Designing a minibinder for a cyanobacterial 1,4-dihydroxy-2-naphthoyl-CoA hydrolase

The starting design is a 70-residue minibinder that lays its fourth strand along an exposed strand of the target, a 1,4-dihydroxy-2-naphthoyl-CoA hydrolase from Cyanobacteriota.

Target: MSFTYNRTVRFQDTDAAGVVYFANVLGICHEAYEESLEASSINLKDFFTNPSVAFPIVHASVDFLRPMFVGDKLLISLIPQKIGVEKFEITYEVTVAEVVVAKAITRHVCIDASSRSKQELPDEIVQWLETNRRDAEGAERRRSREIM

Starting design: MRLLESEQIGPFRVEVFQDGDTITAIIRHLDDPERSVKVKFYNPDLFKEQERKLFDYDNPQDLFDFLFKN

Folding the sequences together gives this model.
């Protein structure tokens, strides 16, 4: 199974119209990214305050299919994928009661935190990518066999 | 695909396109083209709900500060 994160929409996630603002979808997805790192035994404080290496987002996109309201029980799944020696993407799917309400993508680049030069993904991050890719592949194979 | 709106807000360009019922907004920093945000609304009512905030004077900077902090 791909990594999943359960999140109830909070009042602070919504705007005056009572729906989740699209940028807050990316914030909620970032929570799932943080939880996935922790599930692989990556310490978040060490990761995000590392003086030597960082993984800034350089692109984000959201497909906003249906509105989300306070109290909605979100299920966020994520699949990270290495897209180069210095880069990975995370694909997110957000569901409410098994209906897809949003999809998102974030692209990350590994840099030396001091010089800001691109550098190769550390082994720990490659391992995180592989663990979550293998889990997603396993779930996909089971669904394919059931359909056939 | 049809361009509905193109507005510069400070150093940012916000462009809105329509393709059938789908509305796509693209926000780019004019001095940092590698960093961009794209949002697709799968019907016009979804876009309408968020249109005002999308074009708020501070929104592009707030969005970029939130998403692209290092």
């Amino acid at each position: 199974m791909s990594f999943t994160y359960n999140r109830t929409v909070r009042f602070q996630d919504t705007d005056a119209a009572g729906v989740v603002y699209f940028a807050n979808v990316l914030g909620i997805c970032h929570e799932a990214y943080e939880e996935s790192l922790e599930a692989s035994s990556i310490n978040l404080k060490d990761f995000f305050t590392n003086p030597s290496v960082a993984f800034p987002i350089v692109h984000a996109s959201v497909d906003f299919l249906r509105p989300m309201f306070v109290g909605d029980k979100l299920l966020i799944s994520l699949i990270p994928q290495k897209i180069g020696v210095e880069k990975f993407e995370i694909t997110y799917e957000v569901t409410v009661a098994e209906v897809v309400v949003a999809k998102a993508i974030t692209r990350h680049v590994c840099i030396d935190a001091s010089s800001r030069s691109k550098q190769e993904l550390p082994d720990e991050i490659v391992q995180w990518l592989e663990t979550n890719r293998r889990d997603a592949e396993g779930a996909e194979r089971r669904r394919s066999r059931e359909i056939m | 695909m049809r361009l509905l709106e193109s507005e510069q807000i400070g150093p940012f360009r916000v462009e809105v396109f329509q393709d059938g019922d789908t509305i796509t907004a693209i926000i780019r920093h004019l001095d940092d083209p590698e960093r961009s945000v794209k949002v697709k609304f799968y019907n016009p009512d979804l876009f309408k709900e968020q249109e005002r905030k999308l074009f708020d004077y501070d929104n592009p900077q707030d969005l970029f500060d939130f998403l692209f902090k290092n």

The binder's Ser36, Lys38, Lys40 and Tyr42 form backbone hydrogen bonds along the target stretch from His59 to Phe64. The binder's first helix lies by the target's Tyr21, Phe22 and Phe64, and its second reaches Leu26, Gly27 and Ile57. All structures and binding changes here are computed predictions, not observations. Each candidate makes substitutions in the binder and is compared with the reference, the leading design at that point.

1. Q: What does K38I do in the binder's pairing strand? A: It is predicted to leave the complex about as stable, so the reference stays. Isoleucine touches the target's His59 instead of Ser61, while the backbone bonds to Ala60 and Val62 persist. Those bonds do not need a particular side chain, which may explain the tolerance.

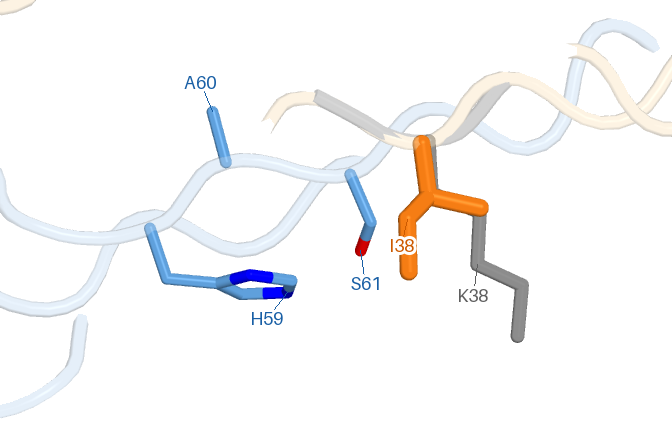
K38I beside the target's His59, Ala60 and Ser61, with the old side chain gray, the new one orange and target residues blue. Each close-up shows one of several predicted models, with close polar atoms joined by dashes; the discussion ignores those that don't recur across predictions.

2. Q: What about reversing a charge in the first helix with E49R? A: No real change in stability is predicted, and it is not kept. Glutamate only grazes the target, whereas arginine rests against the target's Val19. Elsewhere, the binder's Ser36 loses a backbone hydrogen bond to the target's His59.

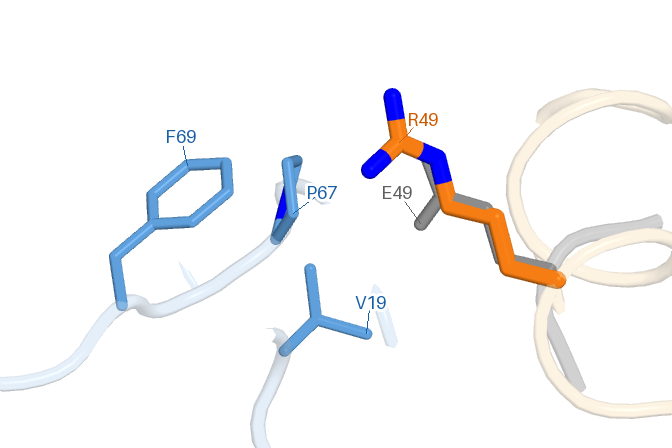
E49R with the target's Val19, Pro67 and Phe69.

3. Q: How does R35L + K53M fare? A: Predicted stability holds level, and the reference stands. Leucine removes a positive charge near the target's Arg116 and meets Val58, while methionine leans on the target's Tyr21 as lysine does. Relieving repulsion sounds helpful, but this pair shows no benefit.

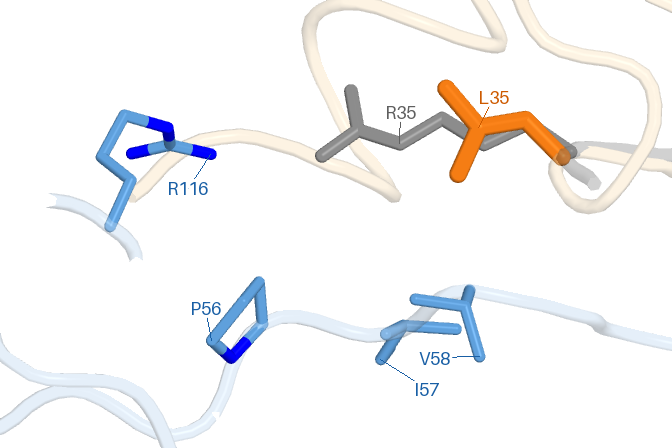
R35L with the target's Pro56, Ile57, Val58 and Arg116.

4. Q: What follows from Q50N + F66Y? A: The pair is predicted to be roughly neutral and is set aside. The binder's Gln50 hydrogen-bonds to the target backbone at Val20 and Phe22; the shorter asparagine retains the Phe22 bond. Tyrosine covers the target's Gly27 just as phenylalanine does.

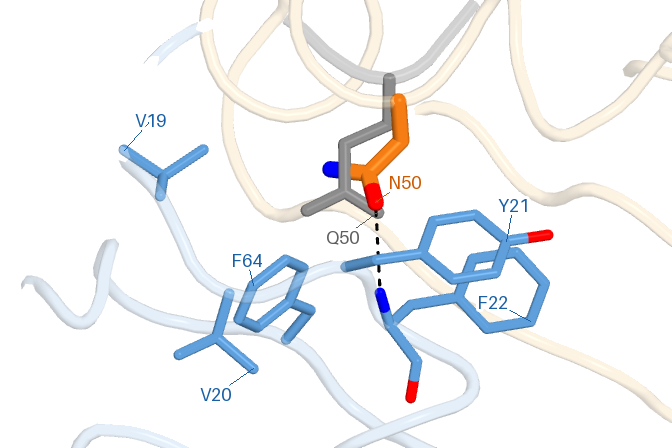
Q50N with the target's Val20, Tyr21, Phe22 and Phe64.

5. Q: What if both strand lysines turn hydrophobic, in K38L + K40M? A: This is predicted to destabilize the complex and is dropped. Both positions retain their contacts, but the binder's Leu46 loses touch with the target's Phe64, Leu65 and Arg66. A shifted first helix may be the cost, although neither substitution can be singled out.

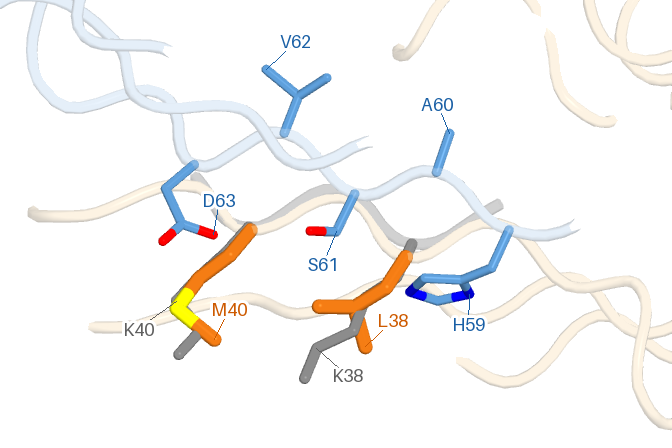
K38L + K40M along the target strand from His59 to Asp63.

6. Q: How does V39L + L63V play out? A: The model predicts much the same stability, so the reference remains. The larger Leu39 adds the target's Phe64 to its contacts with Phe22 and Val62, while the smaller Val63 keeps the target's Phe22 but loses Ala23. Gain and loss may offset each other.

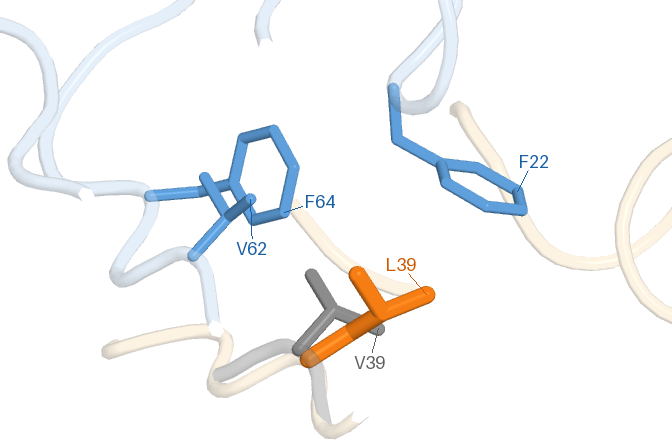
V39L with the target's Phe22, Val62 and Phe64.

7. Q: What does N70Q do at the binder's C-terminus? A: It is predicted to stabilize the complex and becomes the reference. Asparagine rests against the target's Arg116; glutamine lies against Pro56 and makes a backbone hydrogen bond with Arg116. The binder's Phe66 also gains contact with the target's His30, so this end may be better seated.

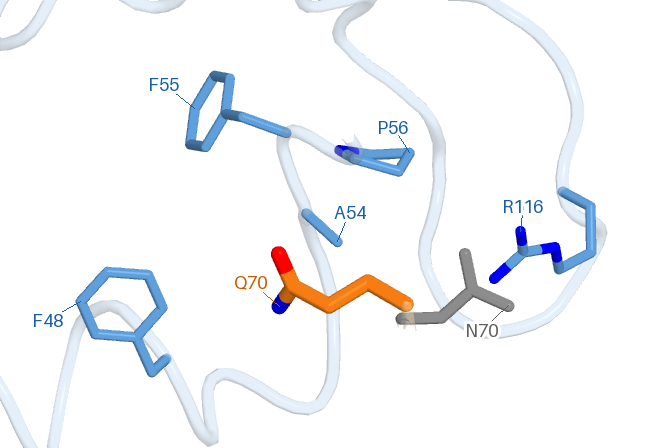
N70Q with the target's Phe55, Pro56 and Arg116.

8. Q: What comes of Q50D + L63V? A: The pair is predicted to destabilize the complex and is discarded. Asp50 loses glutamine's hydrogen bonds to the target's Val20 and Phe22 and only brushes Ala17. Val63 again loses the target's Ala23, and the binder's Leu46 slips from the target's Phe64, Leu65 and Pro67. Since L63V is tolerated in candidate 6, suspicion falls on aspartate.

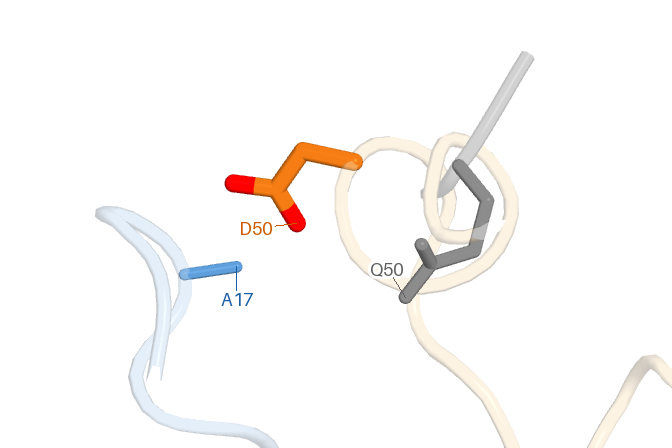
Q50D near the target's Ala17, with the old binder overlaid on the new pose.

9. Q: And Y42K + Q70N? A: Predicted stability hardly moves, and the reference keeps Tyr42 and Gln70. Lys42 gives up the target's Asp63 but retains Leu65 and the backbone bond to Phe64. Asn70 now makes the same contacts as glutamine, so these contacts do not fully explain candidate 7.

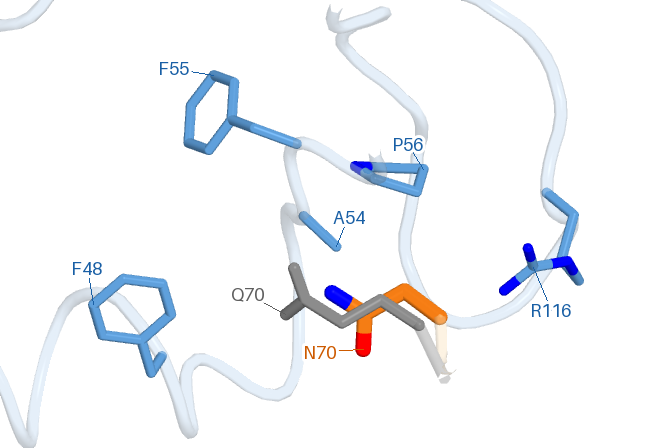
Q70N with the target's Phe55, Pro56 and Arg116.

10. Q: What is the effect of K38I + F66W? A: Together they are predicted to stabilize the complex, and both enter the reference. Ile38 again trades the target's Ser61 for His59. Tryptophan adds the target's Leu26 to Gly27 and His30, while the binder's Leu67 moves from Leu26 to Ile57. A broad ring plausibly suits the space over a glycine, and K38I alone is neutral in candidate 1, but F66W is never tried alone.

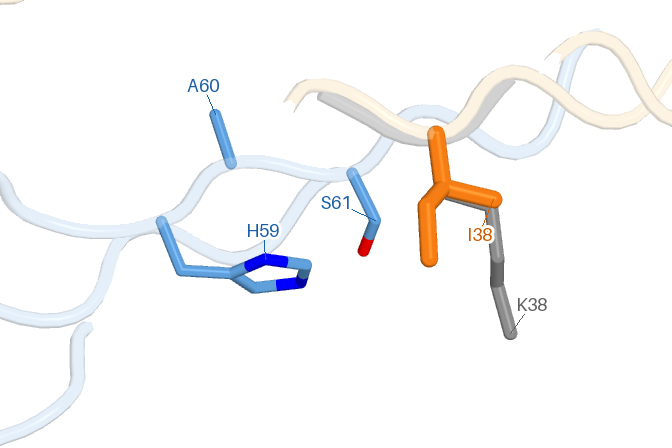
K38I with the target's His59, Ala60 and Ser61.

11. Q: What does Q50D do by itself? A: It is predicted to destabilize the complex greatly, and Gln50 stays. The hydrogen bonds to the target's Val20 and Phe22 vanish, and the binder's Leu46 again loses much of its packing. Unlike glutamine or asparagine, aspartate has no side-chain hydrogen bond donor, and its charge lands near the target's Asp15. Either could unseat the helix.

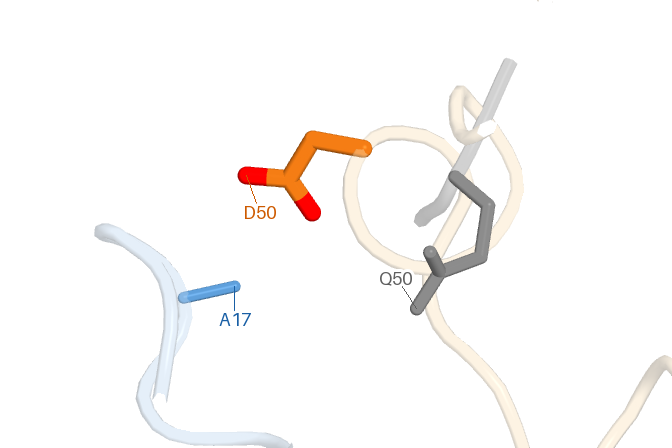
Q50D near the target's Ala17, with the old binder overlaid on the new pose.

12. Q: Where does I38K + Y42G lead? A: The prediction is essentially unchanged, and so is the reference. Lys38 returns to the target's Ser61. Gly42 sheds tyrosine's contacts with the target's Asp63 and Leu65 but keeps the backbone bond to Phe64. A new salt bridge from the binder's Lys40 to Asp63 may compensate.

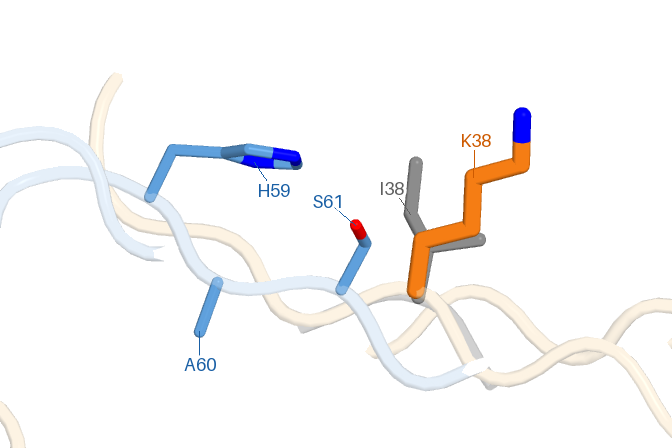
I38K with the target's His59, Ala60 and Ser61.

13. Q: How does the complex respond to S36N? A: It is predicted to be about equally stable, and serine stays. Asparagine, also small and polar, reproduces the hydrogen bond to the target's His59 and the backbone pairing with Ala60.

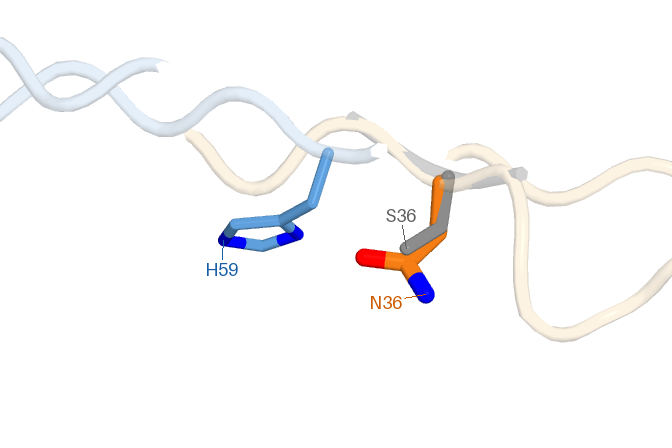
S36N beside the target's His59.

14. Q: What happens with R35L + L67M? A: This candidate is predicted to stabilize the complex and takes over as the reference. Leu35 replaces a charge near the target's Arg116 with contact to Val58. Met67 extends leucine's contact with the target's Ile57 to Val58 and His59, and adds a backbone bond to Ile57. The binder's Glu34 gains salt bridges to the target's Lys87 and Lys118, and Ser36 pairs with Val58, although Gln70 loses its bond to Arg116. Candidate 3 hints that flexible methionine matters more, but nothing isolates it.

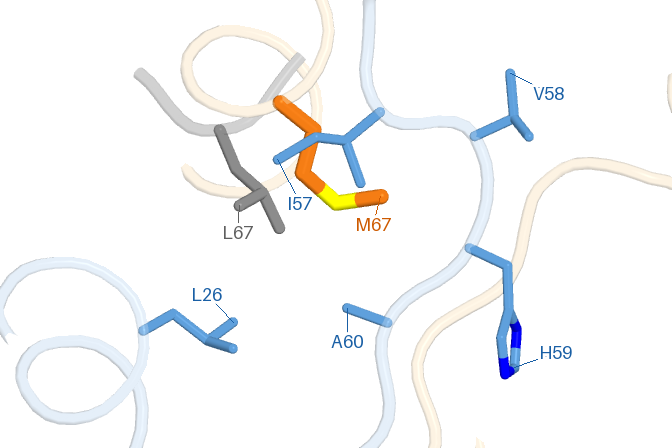
L67M with the target's Leu26, Ile57, Val58 and His59.

15. Q: What does S36N do in this setting? A: The predicted effect is negligible, and it is not adopted. Asparagine preserves the pairing with the target's Val58 and Ala60 and still hydrogen-bonds to His59, though a backbone bond to that histidine goes. The binder's Glu34 also loses its bridge to the target's Lys118.

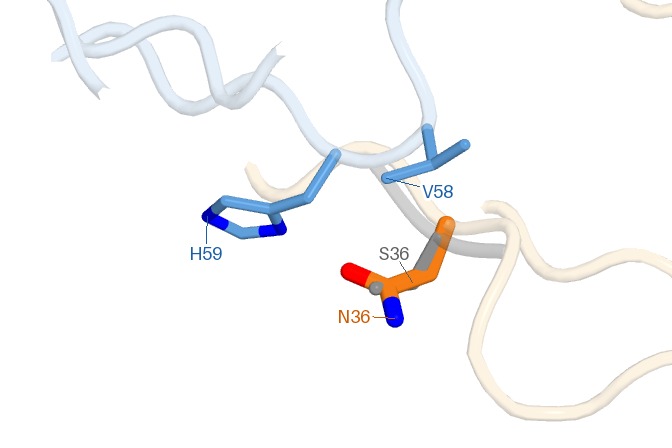
S36N with the target's Val58 and His59.

16. Q: What about K53R in the first helix? A: It is predicted neither to stabilize nor to destabilize the complex appreciably, so lysine stays. Arginine lies against the target's Tyr21 as lysine and methionine do, suggesting that a long side chain matters more here than its tip.

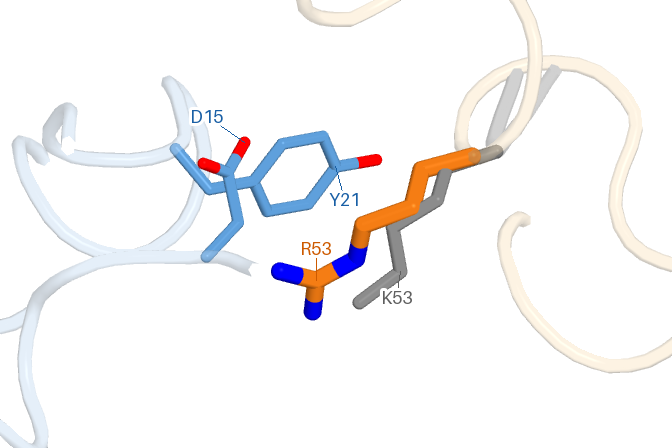
K53R with the target's Asp15 and Tyr21.

The best design overall is candidate 14, carrying R35L + K38I + F66W + L67M + N70Q. Its modelled interface is confident, and the complex is predicted to be far more stable than at the start.

Final design: MRLLESEQIGPFRVEVFQDGDTITAIIRHLDDPELSVIVKFYNPDLFKEQERKLFDYDNPQDLFDWMFKQ

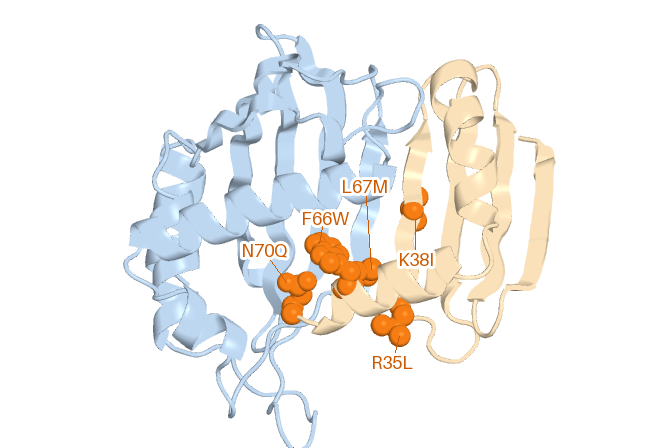
The final complex, with the target pale blue, the binder pale orange and side chains that differ from the start as orange spheres.

What does this target want? The predictions favor a binder strand that pairs with the target from Val58 to Phe64 through binder positions 36, 38, 40 and 42. The backbone seems to do most of that work: serine or asparagine serves at 36, lysine or isoleucine at 38, and even glycine at 42 in the pair tried. Hydrophobic residues at binder positions 39, 41, 46 and 54 cover the target's Phe22 and Phe64, and a long side chain at 53 meets Tyr21. Binder position 50 favors a neutral amide that can hydrogen-bond to the target backbone around Phe22.

At the other end, the predictions favor a large aromatic at binder position 66 over the target's Leu26, Gly27 and His30, methionine at 67 along Ile57 to His59, and leucine at 35 against Val58, though each arrives with a partner substitution. Glutamine at 70 is favored over asparagine with less certainty. The predictions argue against K38L + K40M and, most strongly, against aspartate at 50, both of which loosen the binder's Leu46 from the target.